Mutational analysis of a minibinder against a horseshoe crab LPS-binding protein

The starting design is a 79-residue minibinder with three helices, modeled against an LPS-binding protein from Limulidae. Its third helix and the loop preceding it supply most of the interface. All structures and binding effects are computational estimates that have not been tested by experiment.

Target sequence: MGIFKVWFTIILVHLVHVTGEDNCTCVTDRSLEGKLMKHPSTPAVYQILDGCRRLVPNPPTYNNIYKNWECIQSNILEKLLCKCDSLSNGAELIKGSGDTVYLLSNGVKRPIADPETFNGFCFDWNKIKTYSDIVINSLSTGPIIIIK

Starting design: MTEEEEKELEELIKLHEKKKKENEEYFKKNPEEAKGYMGEDGKVRSDYFVLPAEDAERLNDLYMKKELEKKEEEEKKKQ

Folding the sequences together gives this model.
Amino acid sequence: MGIFKVWFTIILVHLVHVTGEDNCTCVTDRSLEGKLMKHPSTPAVYQILDGCRRLVPNPPTYNNIYKNWECIQSNILEKLLCKCDSLSNGAELIKGSGDTVYLLSNGVKRPIADPETFNGFCFDWNKIKTYSDIVINSLSTGPIIIIK
Amino acid sequence: MTEEEEKELEELIKLHEKKKKENEEYFKKNPEEAKGYMGEDGKVRSDYFVLPAEDAERLNDLYMKKELEKKEEEEKKKQ
């Protein structure tokens, strides 16, 4: 037996999910900025940020940043909002020594403009995590989060 | 919607209803864990987040697509 067979293990990855791209026209709507929304017949929860819907990926992420589940408006959307990148798993509210609070998601810290915006997003003041300025300053800064 | 999209939607609706029921039963048996899913109104949001993220998003997309097509058909009948 002198043939070494390189065993190509074909890992049969279950097709768990069909990526659905379609030609439906979506819209961006900044008048919905800050809202947490869910269609009453489906389980996905979306944060409206930059006028587009961003999936909140799981309950731990939701509970890490928002006040409570009452914040979610379970109503029928009259239009299909464009999809933007989801909130990353484990997104946080963070600050350093200064007064600015940031949303940390997808490796980027986005400054939250003012208390009106913070409250309008239903963020929880008690869930802000304080880090050293070395840590805060090491993070890339993204666009400001502001409700008109 | 294509015939394939209709079948996919049907399967996702069935999965959603199954998971929703399982979650409702789970919270009945585990009321302390249900507290994390309540607001001040005391209602347990047992039908939130019950699918893996990709399935939940696909279900939302297909469900919305079907609802919008239904609205278009209703508007054509009024004309």

The binder's long loop lies across target K38, V45 and W69. Helix 3 follows the target's H39–A44 loop and reaches the basic residues R53 and K83, while helix 1 meets the same target loop through binder H16. Mutations always refer to the binder, and each round is compared with the current lead, initially the starting design.

Round 1 introduces F49L/A56K. Loop residue F49 sits among target V45, V56, N58, P59, Y62 and W69 and forms a backbone hydrogen bond with P43, while A56 in helix 3 rests against target A44. The pair is predicted to be severely damaging. No reliable binding mode emerges. Leucine may underfill the pocket and lysine may crowd a tight spot, but their effects cannot be separated.

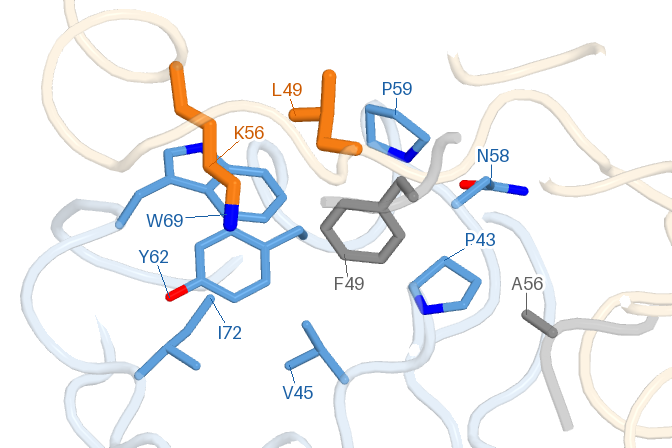
F49L/A56K near target P43, V45, P59, Y62 and W69, with old side chains in gray, new ones in orange and target residues in blue. Only one of the repeated predictions is pictured each time, with dashes for its possible hydrogen bonds; a bond that most other predictions lack is treated as absent in the text.

Round 2 tests E40D in the loop, where the glutamate's backbone hydrogen-bonds to target E70 and the two negative charges lie close together. The mutation is predicted to be tolerated, with no real gain, and is not adopted. Aspartate retains both the bond and the charge, which probably explains the similarity.

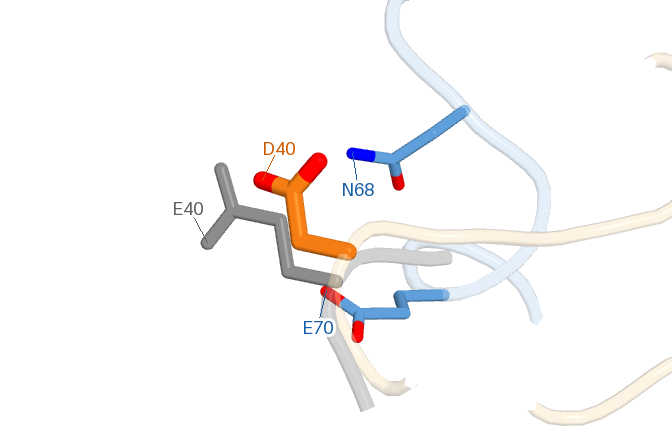
E40D beside target N68 and E70.

In round 3, H16S/M64E replaces a histidine that contacts target T42 and P43 and bonds to the S41 backbone, along with a helix 3 methionine that touches target L77. The combination is computed to be unfavorable. S16 only grazes P43, and binder E67 loses its hydrogen bond to target H39. E64 gains a salt bridge to target R53 and contact with L80, apparently too little to compensate.

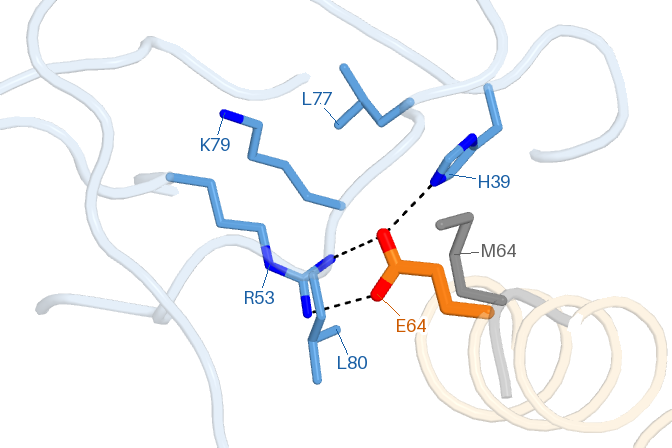
M64E with target H39, R53, L77 and L80.

Round 4 makes E57Y in helix 3, where the glutamate leans against target K83. The prediction is that this is damaging, and the complex cannot be modeled with confidence. A bulky, neutral ring may be a poor match for a site bordered by positive charges.

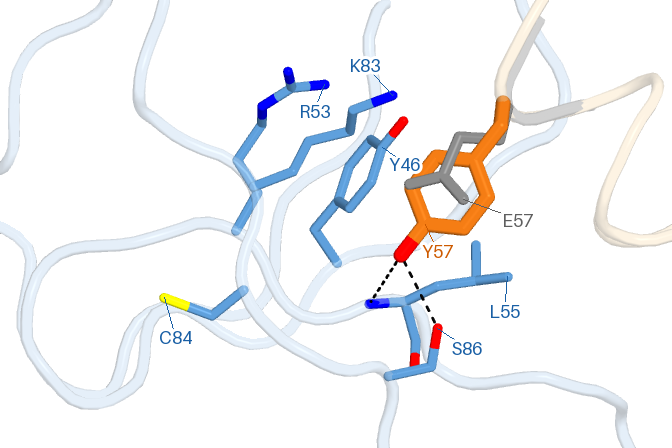
E57Y with target Y46, R53, L55 and K83.

Round 5 combines V50A/E57T, altering a loop valine that contacts target P43 and the same glutamate beside K83. Predicted to be tolerated but no better, the pair leaves the current lead unchanged. Both smaller side chains make only marginal contact, while binder Y37 and E40 gain contacts with target P59 and E70, respectively. Gains and losses may cancel.

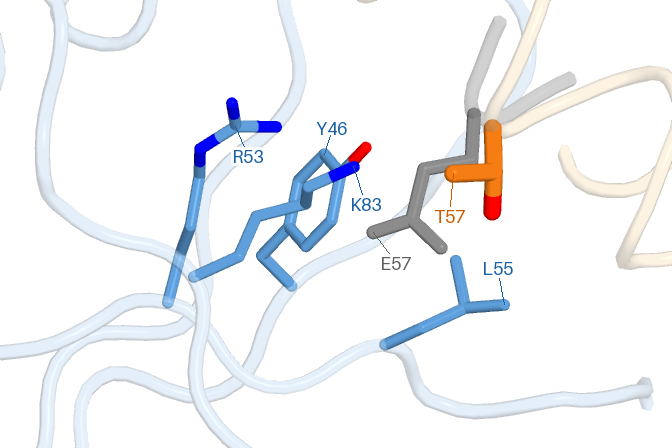
E57T with target Y46, R53, L55 and K83.

Round 6 reverses a charge in helix 1 with E8R, at a position lacking persistent target contact. The computed effect is neutral, and the mutation is not kept. Arginine finds no stable partner either, consistent with a site outside the interface.

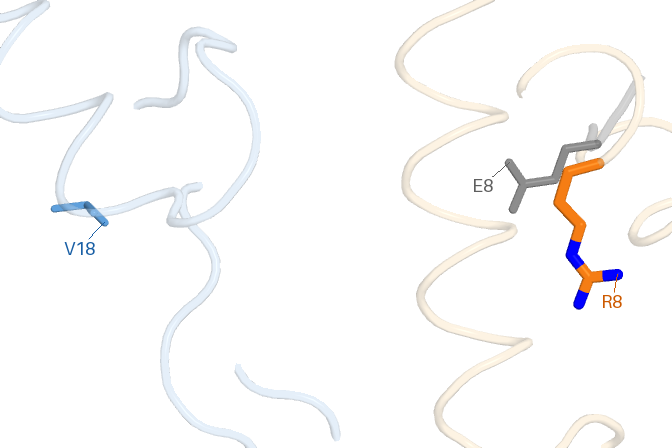
E8R with target V18.

Round 7 examines V50A alone, trimming the valine that rests on target P43. This is predicted to be advantageous, and the variant becomes the current lead. Alanine only brushes P43, so its own contacts do not explain the gain, although a smaller residue may let neighboring parts of the binder settle better. The comparison suggests that E57T offset this benefit in round 5.

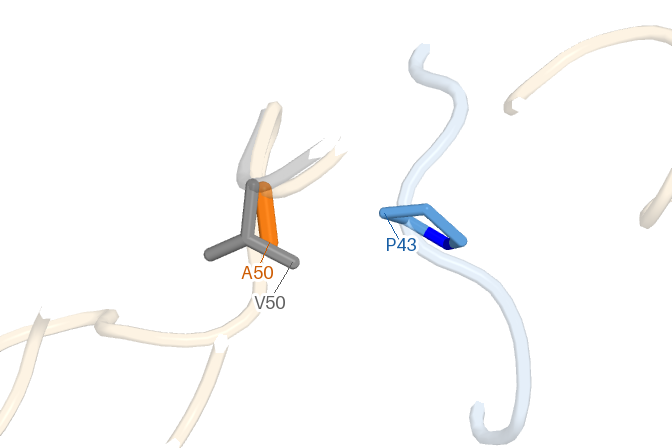
V50A beside target P43.

Round 8 applies G39Y/F49N to the loop. G39 is in slight contact with target N68 and E70, and F49 occupies the pocket lined by V45, P59, Y62 and W69. The result is computed to be strongly unfavorable. N49 retains only P59 and loses the backbone bond to P43, Y39 merely skims the target, and binder Y48 shifts away from target K38 and I72. Poor filling of a largely nonpolar pocket is a likely cause, though replacing the flexible glycine may contribute.

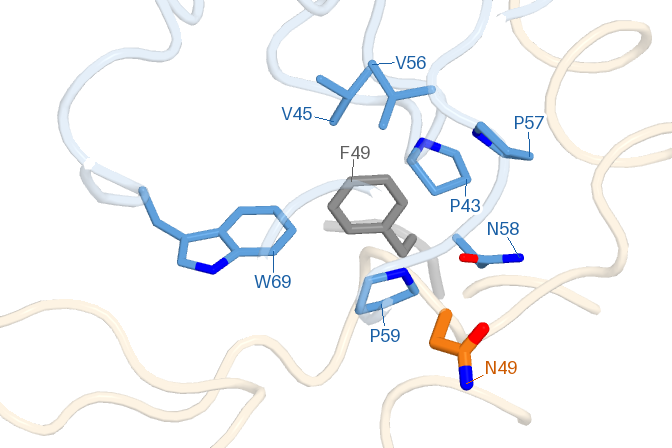
F49N with target P43, V45, P59 and W69.

Round 9 tests E57I. In the current lead, E57 forms salt bridges with target R53 and K83 and also touches L55. Isoleucine is predicted to be damaging here. It stays against L55 and K83, and binder N60 gains a hydrogen bond to R53, but these contacts apparently cannot replace the lost charge pairing.

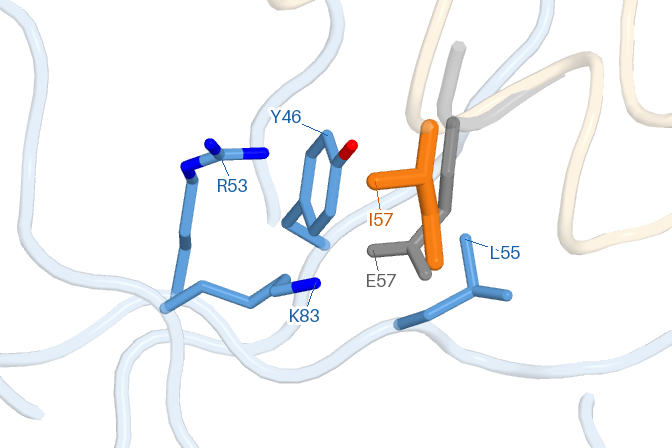
E57I with target Y46, R53, L55 and K83.

In round 10, A53F/L59A changes helix 3 at an alanine lying just within reach of target L55 and P57 and a leucine resting on target T42. Together they are computed to be highly unfavorable, and no dependable placement of the binder is found. Crowding by phenylalanine, loss of the leucine's packing, or both could be responsible.

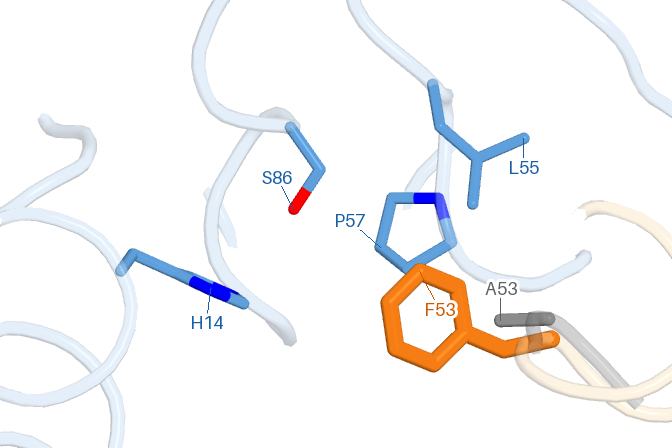
A53F with target L55 and P57.

Round 11 substitutes E57M for the glutamate bridging target R53 and K83. Modeling rates the change as unfavorable. Methionine contacts only target L55, which supports the inference that a flexible nonpolar chain cannot stand in for the negative charge.

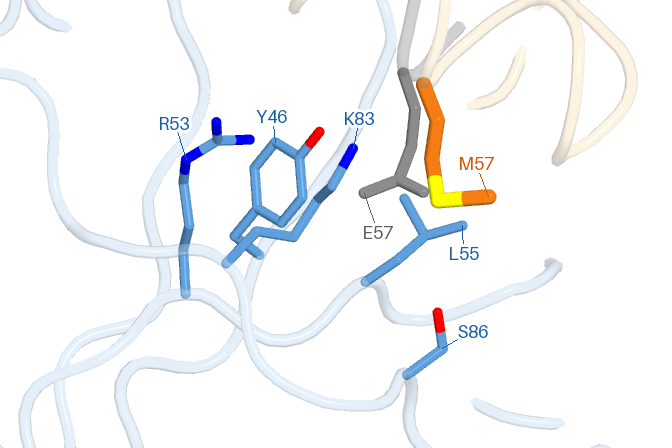
E57M with target Y46, R53, L55 and K83.

Round 12 introduces E57D, again at the residue paired with target R53 and K83. The substitution is computed to be favorable and joins V50A in the current lead. Aspartate keeps the salt bridges and the L55 contact and adds a hydrogen bond to target Y46. The shorter chain probably positions its carboxylate better among these polar partners.

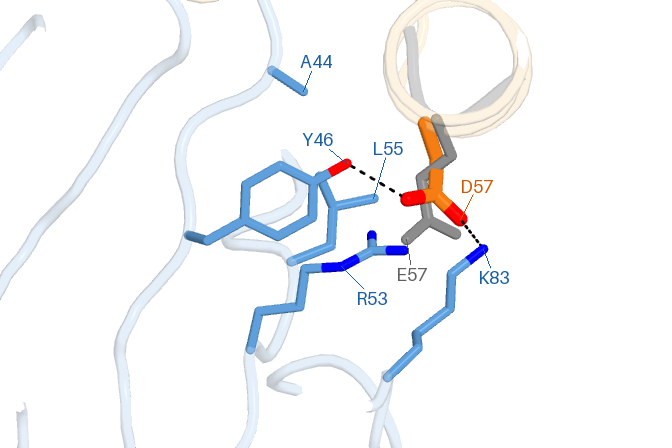
D57 in place of E57, with target Y46, R53, L55 and K83.

Round 13 makes Y48D in the loop, where tyrosine lies against target K38, V45, W69 and I72. The mutation is predicted to be damaging. Aspartate forms a salt bridge with K38 but loses I72, and nearby contacts rearrange: binder R45 reaches target I72 and S74, while binder E40 loses its backbone bond to target E70. A ring may suit this broad surface better than a small charged group.

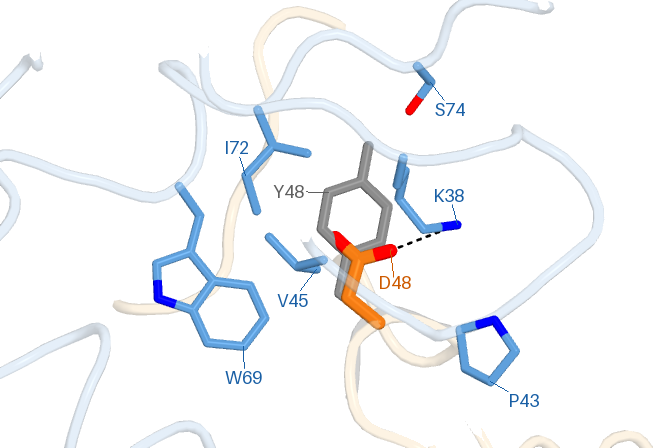
Y48D with target K38, V45, W69 and I72.

Round 14 pairs L59S/D61E in helix 3, where L59 covers target T42 and D61 bridges target R53 and K83. The computed outcome is unfavorable. Serine has little contact, E61 pairs only with R53, and binder N60 loses its hydrogen bond to T42. Reduced packing and a less well placed charge are both plausible causes.

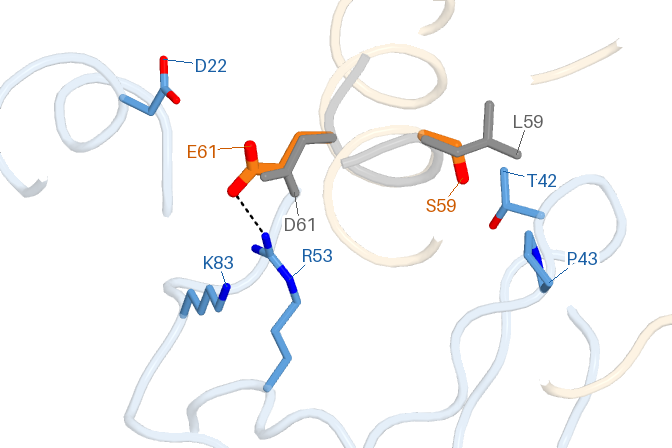
L59S/D61E with target T42, P43, R53 and K83.

Round 15 tests D47E/Y63D. Loop residue D47 forms a salt bridge with target K38, and Y63 in helix 3 lies along target H39, S41 and T42, hydrogen-bonding to S41. A large damaging effect is predicted. E47 loses K38, and binder E67 separates from H39. D63 bonds to H39 and pairs with target K79 but gives up S41, so the new polar contacts seem poor substitutes for the original ones.

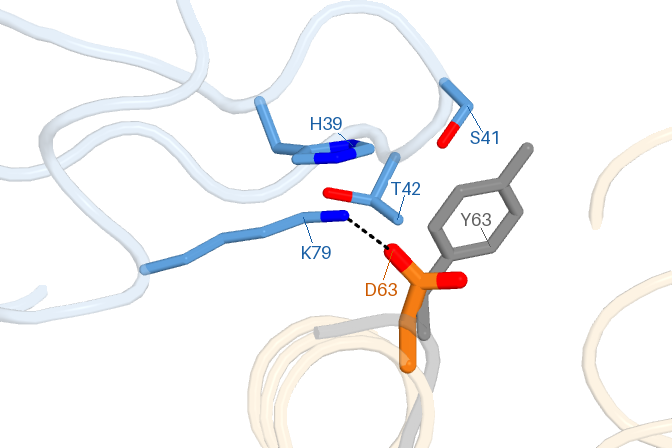
Y63D with target H39, S41, T42 and K79.

In round 16, L51F/Y63F changes a loop leucine touching target P43 and the tyrosine bonded to target S41. This pair is computed to be markedly unfavorable. Both phenylalanines preserve the original packing partners, but F63 lacks the hydroxyl needed for the S41 bond. That loss may matter, although added bulk at position 51 could also be responsible.

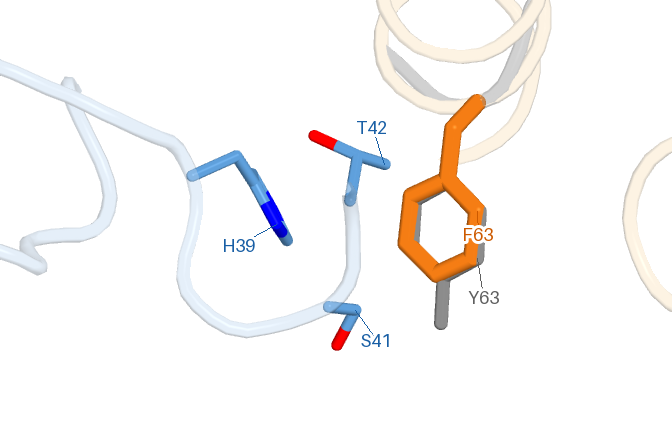
Y63F with target H39, S41 and T42, showing the previous binder superimposed on the new pose.

Round 17 introduces H16F/Y48H. In the current lead, H16 touches target T42 and P43, while Y48 contacts target K38, V45, W69 and I72. The combination is predicted to be advantageous, and both mutations enter the current lead. F16 extends its contacts to S41, binder L59 now reaches P43, and H48 retains all its predecessor's partners except V45. Fuller coverage of the target's S41–P43 segment may explain the gain, but neither mutation is tested alone.

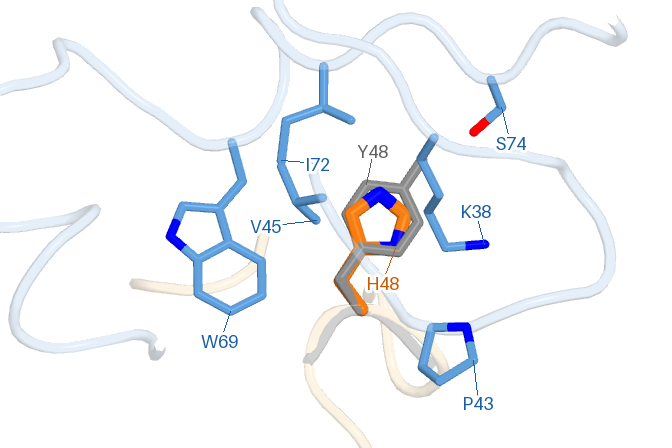
Y48H with target K38, V45, W69 and I72.

Round 18 places G36K in helix 2, where glycine makes only glancing contact with target W69. Lysine is predicted to be tolerated without benefit and is not retained. It only skirts target N63 and W69, suggesting a peripheral position.

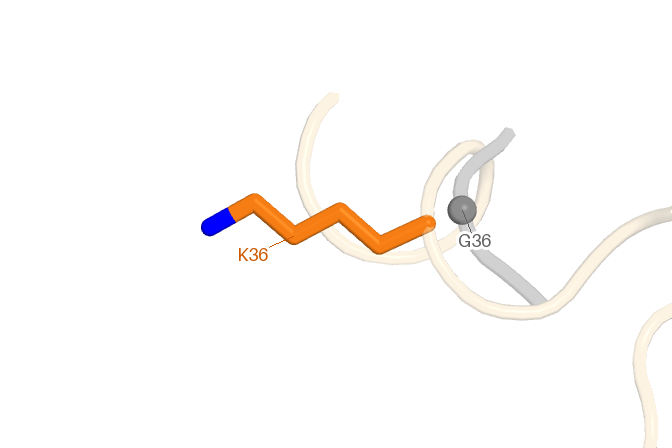
G36K, with no target residue near enough to be drawn.

Round 19 applies F16H/N23R to helix 1. F16 covers target S41, T42 and P43, whereas N23 has no lasting target contact. The pair is predicted to be severely damaging. The binder shifts on the target, neither new residue makes a stable contact, and binder L59 loses P43. Because earlier leads accommodate H16, its return may not be the whole explanation, and R23 or the presence of H48 could contribute.

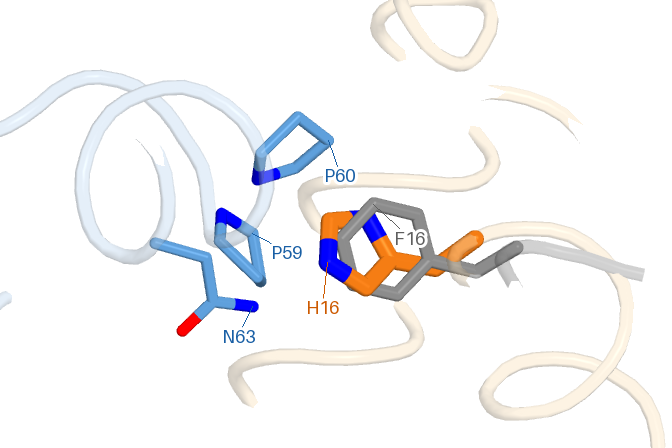
F16H with target P59, P60 and N63, showing the previous binder superimposed on the new pose.

The best design overall is the round 17 variant, H16F/Y48H/V50A/E57D. It is computed to be far more favorable than the starting design, and its interface is modeled with confidence.

Final design: MTEEEEKELEELIKLFEKKKKENEEYFKKNPEEAKGYMGEDGKVRSDHFALPAEDADRLNDLYMKKELEKKEEEEKKKQ

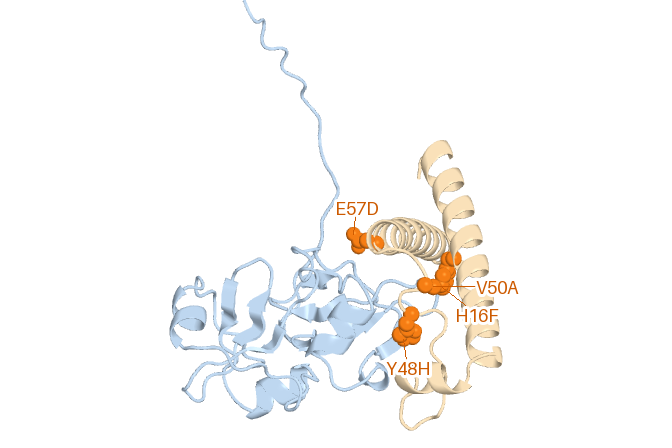
The final complex, with the target in pale blue, the binder in pale orange and side chains that differ from the start as orange spheres.

The predictions favor a binder that combines ring packing with precisely placed acids. Binder F49 fills the target pocket around V45, P59, Y62 and W69, next to a ring at position 48 and an aspartate at 47 that pairs with target K38. Binder F16, L59, N60 and Y63 enclose the target's H39–P43 segment, with N60 and Y63 supplying hydrogen bonds, and binder D57 and D61 engage target R53 and K83. The best-isolated preferences are alanine over valine at position 50 and aspartate at 57. Those at 16, 47, 49, 59, 61 and 63, like the choice of histidine at 48, rest on paired mutations and are less certain.

The predictions argue against uncharged residues at binder position 57 and aspartate at 48 and, more tentatively, against shrinking F49 or L59, removing the Y63 hydroxyl, or adding bulk at 51, 53 or 56. A new salt bridge does not rescue any variant here that gives up established packing, and the mutations tried at positions 8, 36 and 40 make little predicted difference.